# Shaping a minibinder against protocadherin gamma-A7

The starting design was an 87-residue minibinder whose β-strands lay against a cadherin domain of human protocadherin gamma-A7. All structures and effects on binding described here are computational predictions, with nothing measured.

Target sequence: LTEEINVKIMENTAPGVRFPLSEAGDPDVGTNSLQSYQLSPNRHFSLAVQSGDDETKYPELVLERVLDREEERVHHLVLTASDGGDPPRSSTAHIQVTVVDVNDHTPVF

Starting binder: DYYYDSVRSFRVRDYDGRYRDVTLYLDRDGRIVAARIDRGRIYPVRVYRYDDYVNIYFLDDDGYIVYQVALDRNGNPIMMAAYFRRR

Folding the sequences together gives this model.
Amino acid sequence: LTEEINVKIMENTAPGVRFPLSEAGDPDVGTNSLQSYQLSPNRHFSLAVQSGDDETKYPELVLERVLDREEERVHHLVLTASDGGDPPRSSTAHIQVTVVDVNDHTPVF
Amino acid sequence: DYYYDSVRSFRVRDYDGRYRDVTLYLDRDGRIVAARIDRGRIYPVRVYRYDDYVNIYFLDDDGYIVYQVALDRNGNPIMMAAYFRRR
């Protein structure tokens, strides 16, 4: 896992949009290495695990509630990944989601 | 490096509120195989379709995601995000 992940997201992003948290090139992302991911408690994001085209699996944030920059400008989350070893090894990543103001509007083309 | 049959372009607001021109390169089956922002480099992409939108992930030379562009089912841009990784 990357130790710190910073994502900037517009506040008008629709719920259901997913945001990758790891990249496909991490050698520990294989199915025989990683057994679980946990996301810290929060009201706006849930965790999903996506399979890539090349057998790689990686965690994604799923936006569950509309973001409101006036309520919370930065969301601090912690992702924990654990393998299935004996003893299990784990690592954590800190996720900072910055909510960016929408000026705007209107769809654009 | 990329072979493509057609292109599609649109403007999307990026994460700092500016509009960027995005060009998608499509193969003859309509699959998106590469993309570019403004007049910058051409990126390989990874595309995921969901029930009501599509995420297009732009990959750097190491395979890390550096940008994300989401489109609705009609092909209209929904959002753009940028990613930073710790080195």

Binder strand 7 ran beside the target's N-terminal strand, with a backbone hydrogen bond between binder Phe84 and target Asn6. Strands 4 to 6 covered the target stretch from Gly16 to Pro20, where binder Tyr53, Asn55 and Gln68 all hydrogen-bonded to the backbone of target Arg18. Each variant was built on the current lead, the best design up to that point, and compared with it.

## Strands 5, 1 and 7

N55W replaced the strand 5 asparagine bonded to the backbone of target Arg18. The variant showed reduced predicted binding and could not be placed reliably on the target. An indole probably cannot reproduce a short amide's hydrogen bond in the same space.

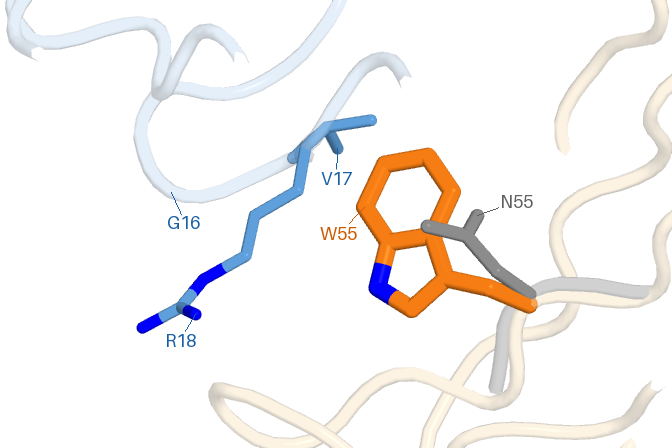
N55W laid onto the earlier design's pose near target Gly16, Val17 and Arg18, with the old side chain gray, the new one orange and target residues blue. The close-ups each come from a single predicted structure, whose polar contacts are dashed; a bond that most other predictions lack is treated as absent in the text.

R13Y changed a strand 1 arginine that grazed target Met10, Val102, Asn103 and His105. Introducing it left the predicted affinity about the same. The tyrosine settled against Met10, but binder Tyr48 lost contact with target Gln50 and Tyr58, perhaps offsetting the gain.

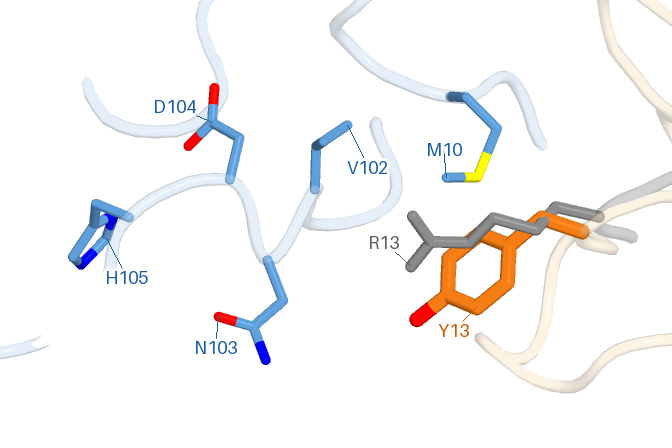
R13Y with target Met10 and the segment from Val102 to His105.

Y53W enlarged the strand 5 ring that rested on target Val17 and bonded to the backbone of Gly16 and Arg18. The prediction was that it may render the binder less potent than the current lead. No dependable pose emerged, suggesting the larger ring fit poorly so close to the target's main chain.

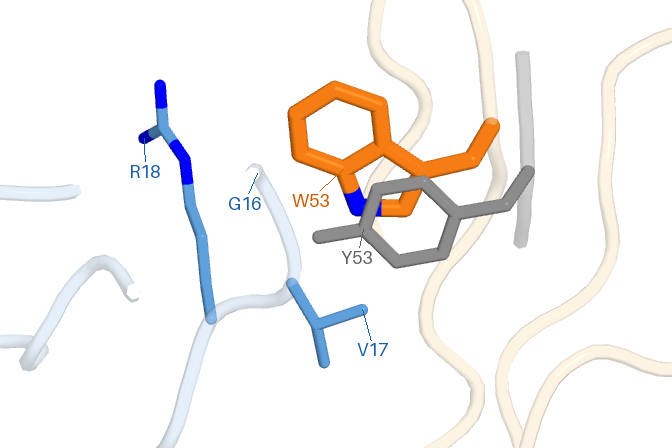
Y53W beside target Gly16, Val17 and Arg18.

A81L lengthened a strand 7 alanine that only brushed target Lys8. This variant showed weaker modelled binding, and its position on the target became uncertain. The alanine's sparse contact evidently did not mean there was room to fill.

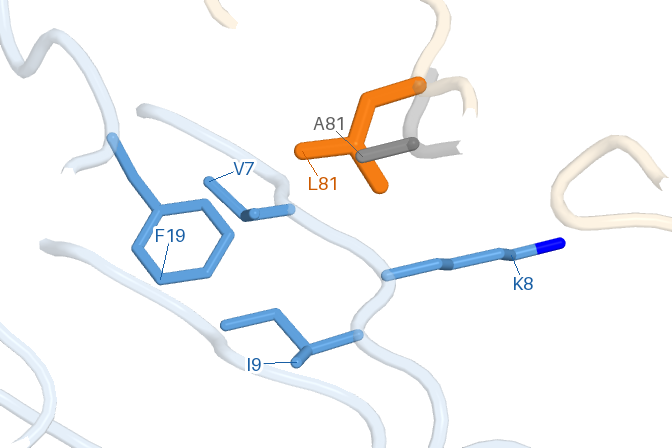
A81L among target Val7, Lys8, Ile9 and Phe19.

R11L removed a strand 1 charge that had no consistent target partner. Introducing it left the computed affinity essentially unchanged. Leucine found no partner either, so the position seemed peripheral, although binder Tyr48 slipped off target Gln50.

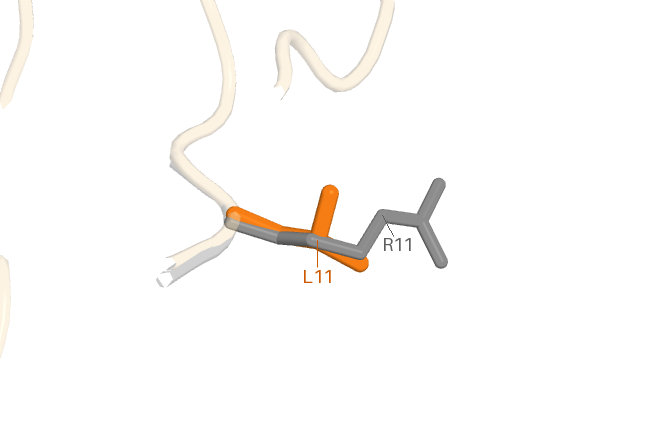
R11L, with no target residue close enough to draw.

## The loops and neighbouring strands

Y15H+R18Q changed a loop tyrosine lying against target Lys8 and a strand 2 arginine with no lasting target contact. The pair was predicted to make the binder more potent and became the current lead. His15 kept the Lys8 contact and Gln18 gained none, so the contacts did not explain the improvement, and neither change could be credited alone.

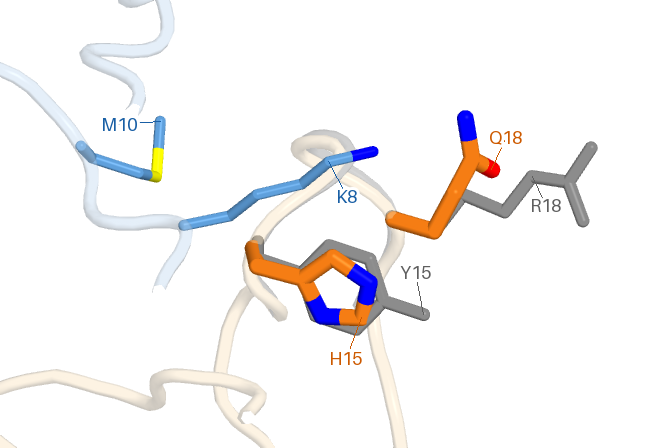
Y15H+R18Q near target Lys8 and Met10.

Y64A trimmed a loop tyrosine that had touched target Glu23 at the start but had no stable contact in this lead. The variant showed roughly unchanged predicted binding and was not kept. Ala64 skimmed target Ala24, while binder Gln68 lost its contact with target Phe19. The ring appeared dispensable.

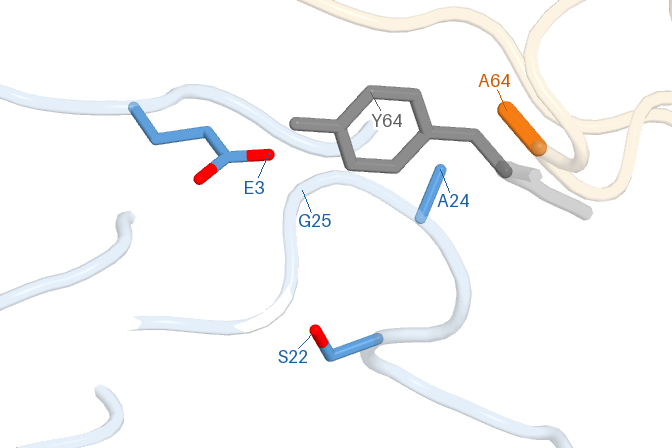
Y64A with target Glu3, Ser22, Ala24 and Gly25.

A81Q put a polar side chain in place of the alanine, now lightly touching target Val7, Lys8, Ile9 and Phe19. Introducing it decreased the predicted affinity and left the complex poorly defined. Since greasy leucine had also fared badly, size was the likelier problem than polarity.

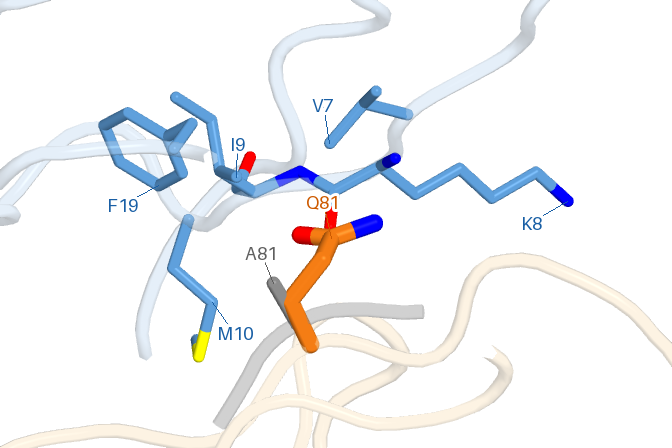
A81Q laid onto the earlier design's pose, facing target Val7 to Met10 and Phe19.

G63P replaced a loop glycine at the fringe of target Ala24. In the prediction it rendered the binder far less potent, with no trustworthy pose. Glycine allows backbone angles that proline forbids, so the change may have distorted the loop leading to binder Ile65, which had lain against target Pro20.

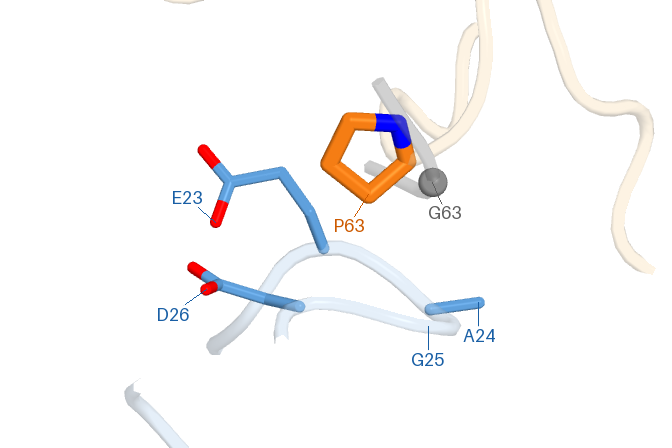
G63P beside the target stretch from Glu23 to Asp26.

## Strand 7 and its flanks

M79G removed a strand 7 side chain that sat against target Val17 and Phe19. The variant showed improved predicted binding and became the current lead. Gly79 only brushed target Thr13, but the whole binder shifted. Binder Ile78 and Met80 formed backbone hydrogen bonds with target Ala14 and Met10, respectively, and binder Ala70 reached target Val17, at the cost of a backbone bond between binder Arg86 and target Glu4. The methionine had probably been a wedge holding the two backbones apart.

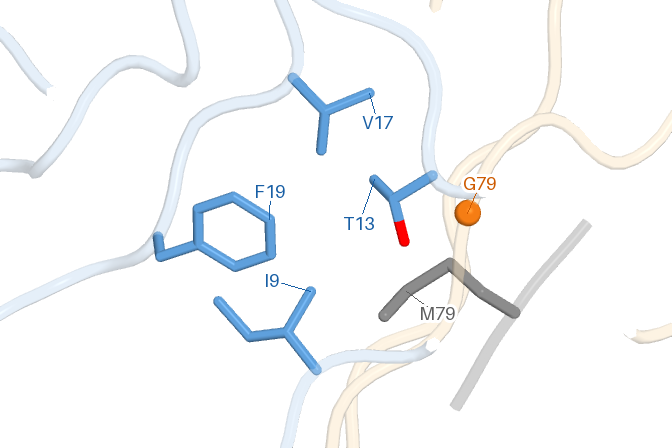
M79G with target Ile9, Thr13, Val17 and Phe19.

R13E reversed the charge of Arg13, which by now had no regular target contact. Introducing it increased the computed affinity, and it was carried forward. The backbone of Glu13 hydrogen-bonded to target Asn12, and binder Val12 and Met80 closed on target Met10. The gain seemed to come from better seating of strand 1, since the carboxylate had no evident partner.

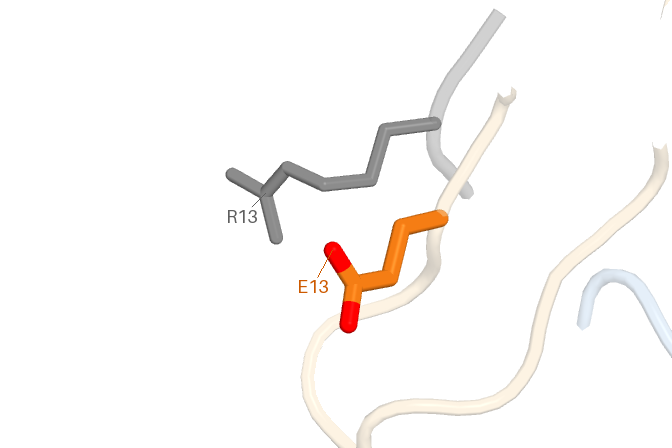
R13E, with no target residue near enough to be shown.

Y83M replaced the strand 7 ring resting on target Val7. The modelling suggested that it may render the binder much less potent, and gave no reliable arrangement of the complex. A flexible methionine probably could not supply the broad, rigid surface that tyrosine offered here.

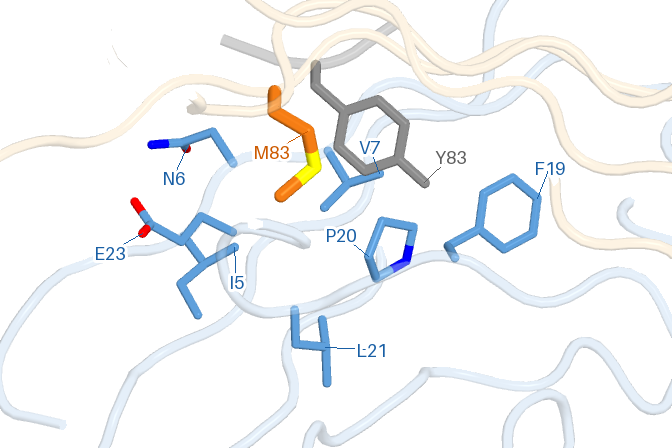
Y83M among target Ile5, Val7, Phe19, Pro20 and Leu21.

Y64A was then made in the newer lead, where Tyr64 again lay against target Glu23. The variant showed improved modelled binding and was adopted. Ala64 made no persistent contact, which left the gain unexplained. The ring may have become a hindrance after the binder shifted, since the same change had been neutral earlier.

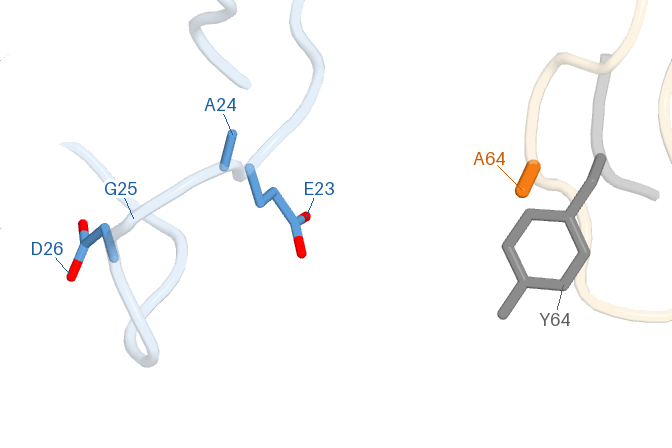
Y64A beside target Glu23, Ala24, Gly25 and Asp26.

## Strand 2 and the target's C-terminal end

R20E+F84L altered two contacts. Binder Arg20 touched target Val102 and bonded to the backbone of His105, while binder Phe84 paired backbones with target Asn6 and leaned on Asn6 and Lys8. Introducing the pair left the predicted affinity about level. Glu20 touched target Val102 and His105 and bonded to Thr106. Leu84 kept its hold on Asn6, including the backbone bond, and traded Lys8 for target Phe109. Both sites looked adaptable, though opposing effects could have cancelled.

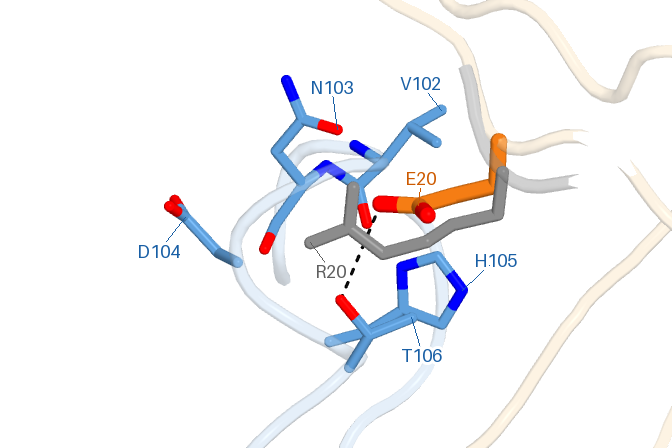
R20E beside the target segment from Val102 to Thr106.

R20K kept the positive charge at that same site, by target Val102 and His105. It was predicted to leave the binder about as potent as the current lead. Lysine held the Val102 contact but lost the His105 hydrogen bond, which therefore seemed to contribute little.

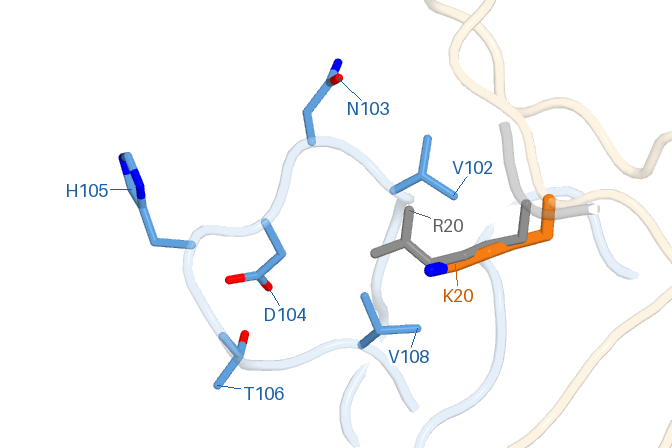
R20K with target Val102 to Thr106 and Val108.

## The sheet face and its edge

Y50N+I65L+A81M changed binder Tyr50, which lay on target Arg18 and bonded to Glu60; binder Ile65, against target Pro20; and binder Ala81, now snug against target Ile9 and Phe19. The variant showed sharply reduced predicted binding and no settled pose. Crowding at position 81 would fit the earlier results, but the other two changes may also have contributed.

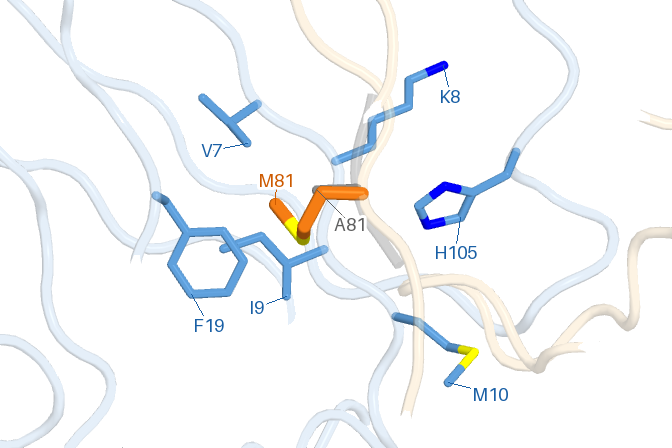
A81M laid onto the earlier design's pose near target Val7 to Met10, Phe19 and His105.

Y53F+R87M removed the hydroxyl through which Tyr53 bonded to the backbone of target Gly16 and Arg18, and replaced a terminal arginine with no firm contact. Introducing both left the computed affinity much the same. Phe53 lost the hydrogen bonds but lay against target Gly16, Val17 and Arg18, while Met87 stayed unengaged. Taken with Y53W, this suggested that ring size mattered more than the hydroxyl.

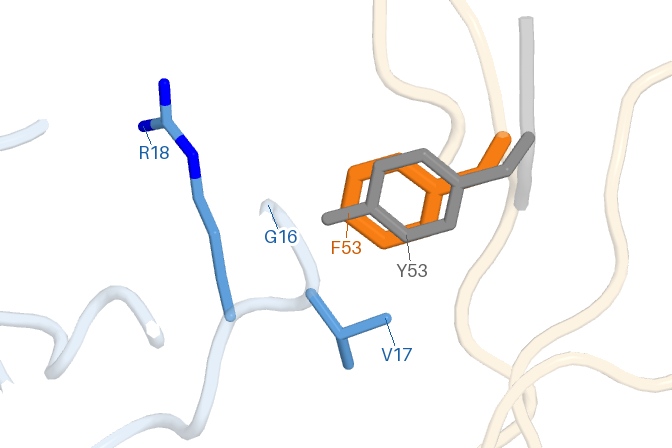
Y53F against target Gly16, Val17 and Arg18.

E13F+Y50W+R85Y put new aromatic rings at three binder sites. Glu13 had been grazing target Asn12 and Val102, Tyr50 touched target Arg18 and bonded to Glu60, and Arg85 skimmed target Glu3 to Ile5, Leu21 and Ser22. The trio was predicted to render the binder more potent and became the current lead. Phe13 made a backbone hydrogen bond to target Asn12, Trp50 gave up Glu60 but covered target Arg18 and Gln50, and Tyr85 lay against target Ile5 and Glu23. Broader packing plausibly helped, though no single change was isolated.

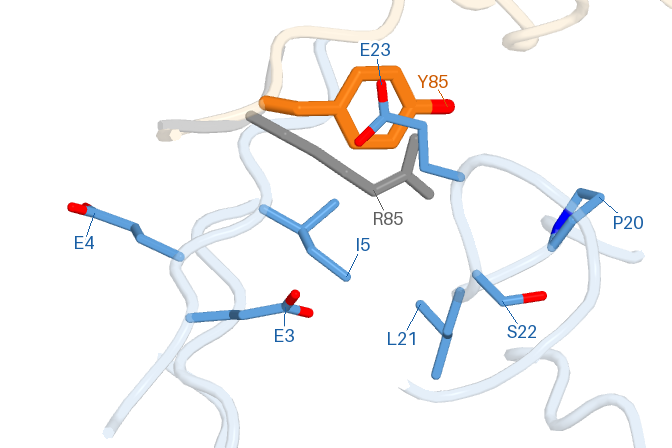
R85Y with target Glu3 to Ile5 and Pro20 to Glu23.

I78L moved the branch point of a strand 7 side chain that touched target Ala14 and Val17, at a position whose backbone bonded to Ala14. The variant showed greatly reduced predicted binding. Leu78 kept both interactions with Ala14 but lost Val17. Binder Phe13 exchanged its bond to target Asn12 for contact with Val102, and binder Asp14 left target Asp101, a like-charged neighbour. Isoleucine's β-branched shape, which also favors strands, probably held this end of the interface in place.

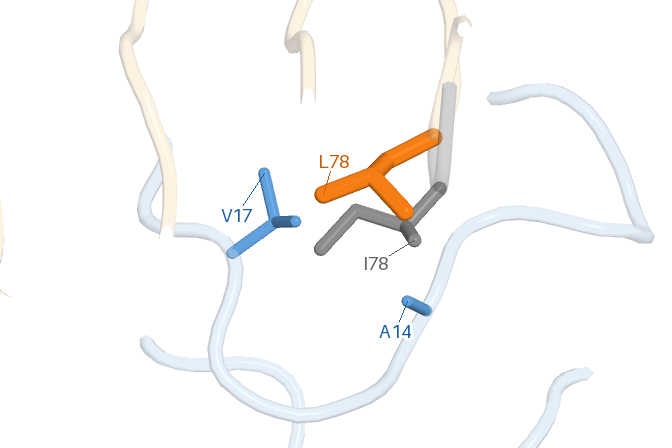
I78L beside target Ala14 and Val17.

## What the target asks of a binder

The best design overall was the lead produced by E13F+Y50W+R85Y. Relative to the start it carried R13F+Y15H+R18Q+Y50W+Y64A+M79G+R85Y, and it was predicted to bind far better, with a confidently modelled interface.

Final binder: DYYYDSVRSFRVFDHDGQYRDVTLYLDRDGRIVAARIDRGRIYPVRVYRWDDYVNIYFLDDDGAIVYQVALDRNGNPIGMAAYFYRR

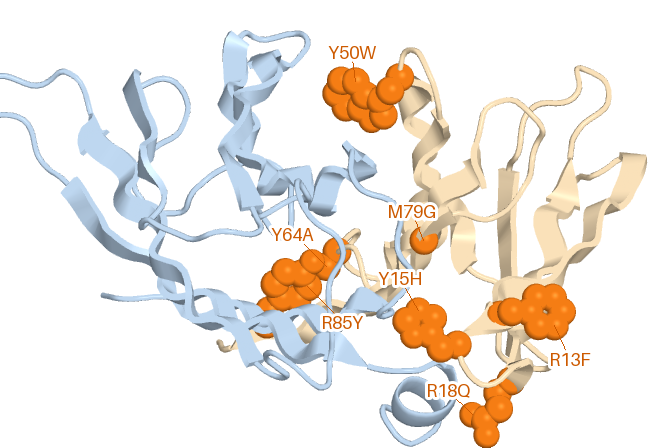
The whole final complex, with the target pale blue, the binder pale orange and side chains that differ from the start as orange spheres.

Above all, the predictions favored close backbone pairing along strand 7. In the final model, binder residues 78, 80, 82, 84 and 86 bonded to target Ala14, Met10, Lys8, Asn6 and Glu4, respectively. That approach was best served by glycine at 79 and alanine at 81, flanked by isoleucine at 78 to reach target Val17 and tyrosine at 83 over target Val7 and Pro20.

Against the target's Gly16 to Arg18 stretch, they favored a single aromatic ring at binder position 53 and a compact hydrogen-bonding asparagine at 55. The nearby loop did best with glycine at 63 and, in the later pose, alanine at 64. Aromatics at 13, 50 and 85 were favored as a group, as were His15 and Gln18, while positions 11, 20, 84 and 87 appeared tolerant.

The changes to avoid, on these predictions, were added bulk at 53, 55 or 81, a return to methionine at 79, proline at 63, loss of the ring at 83, and even the modest swap to leucine at 78.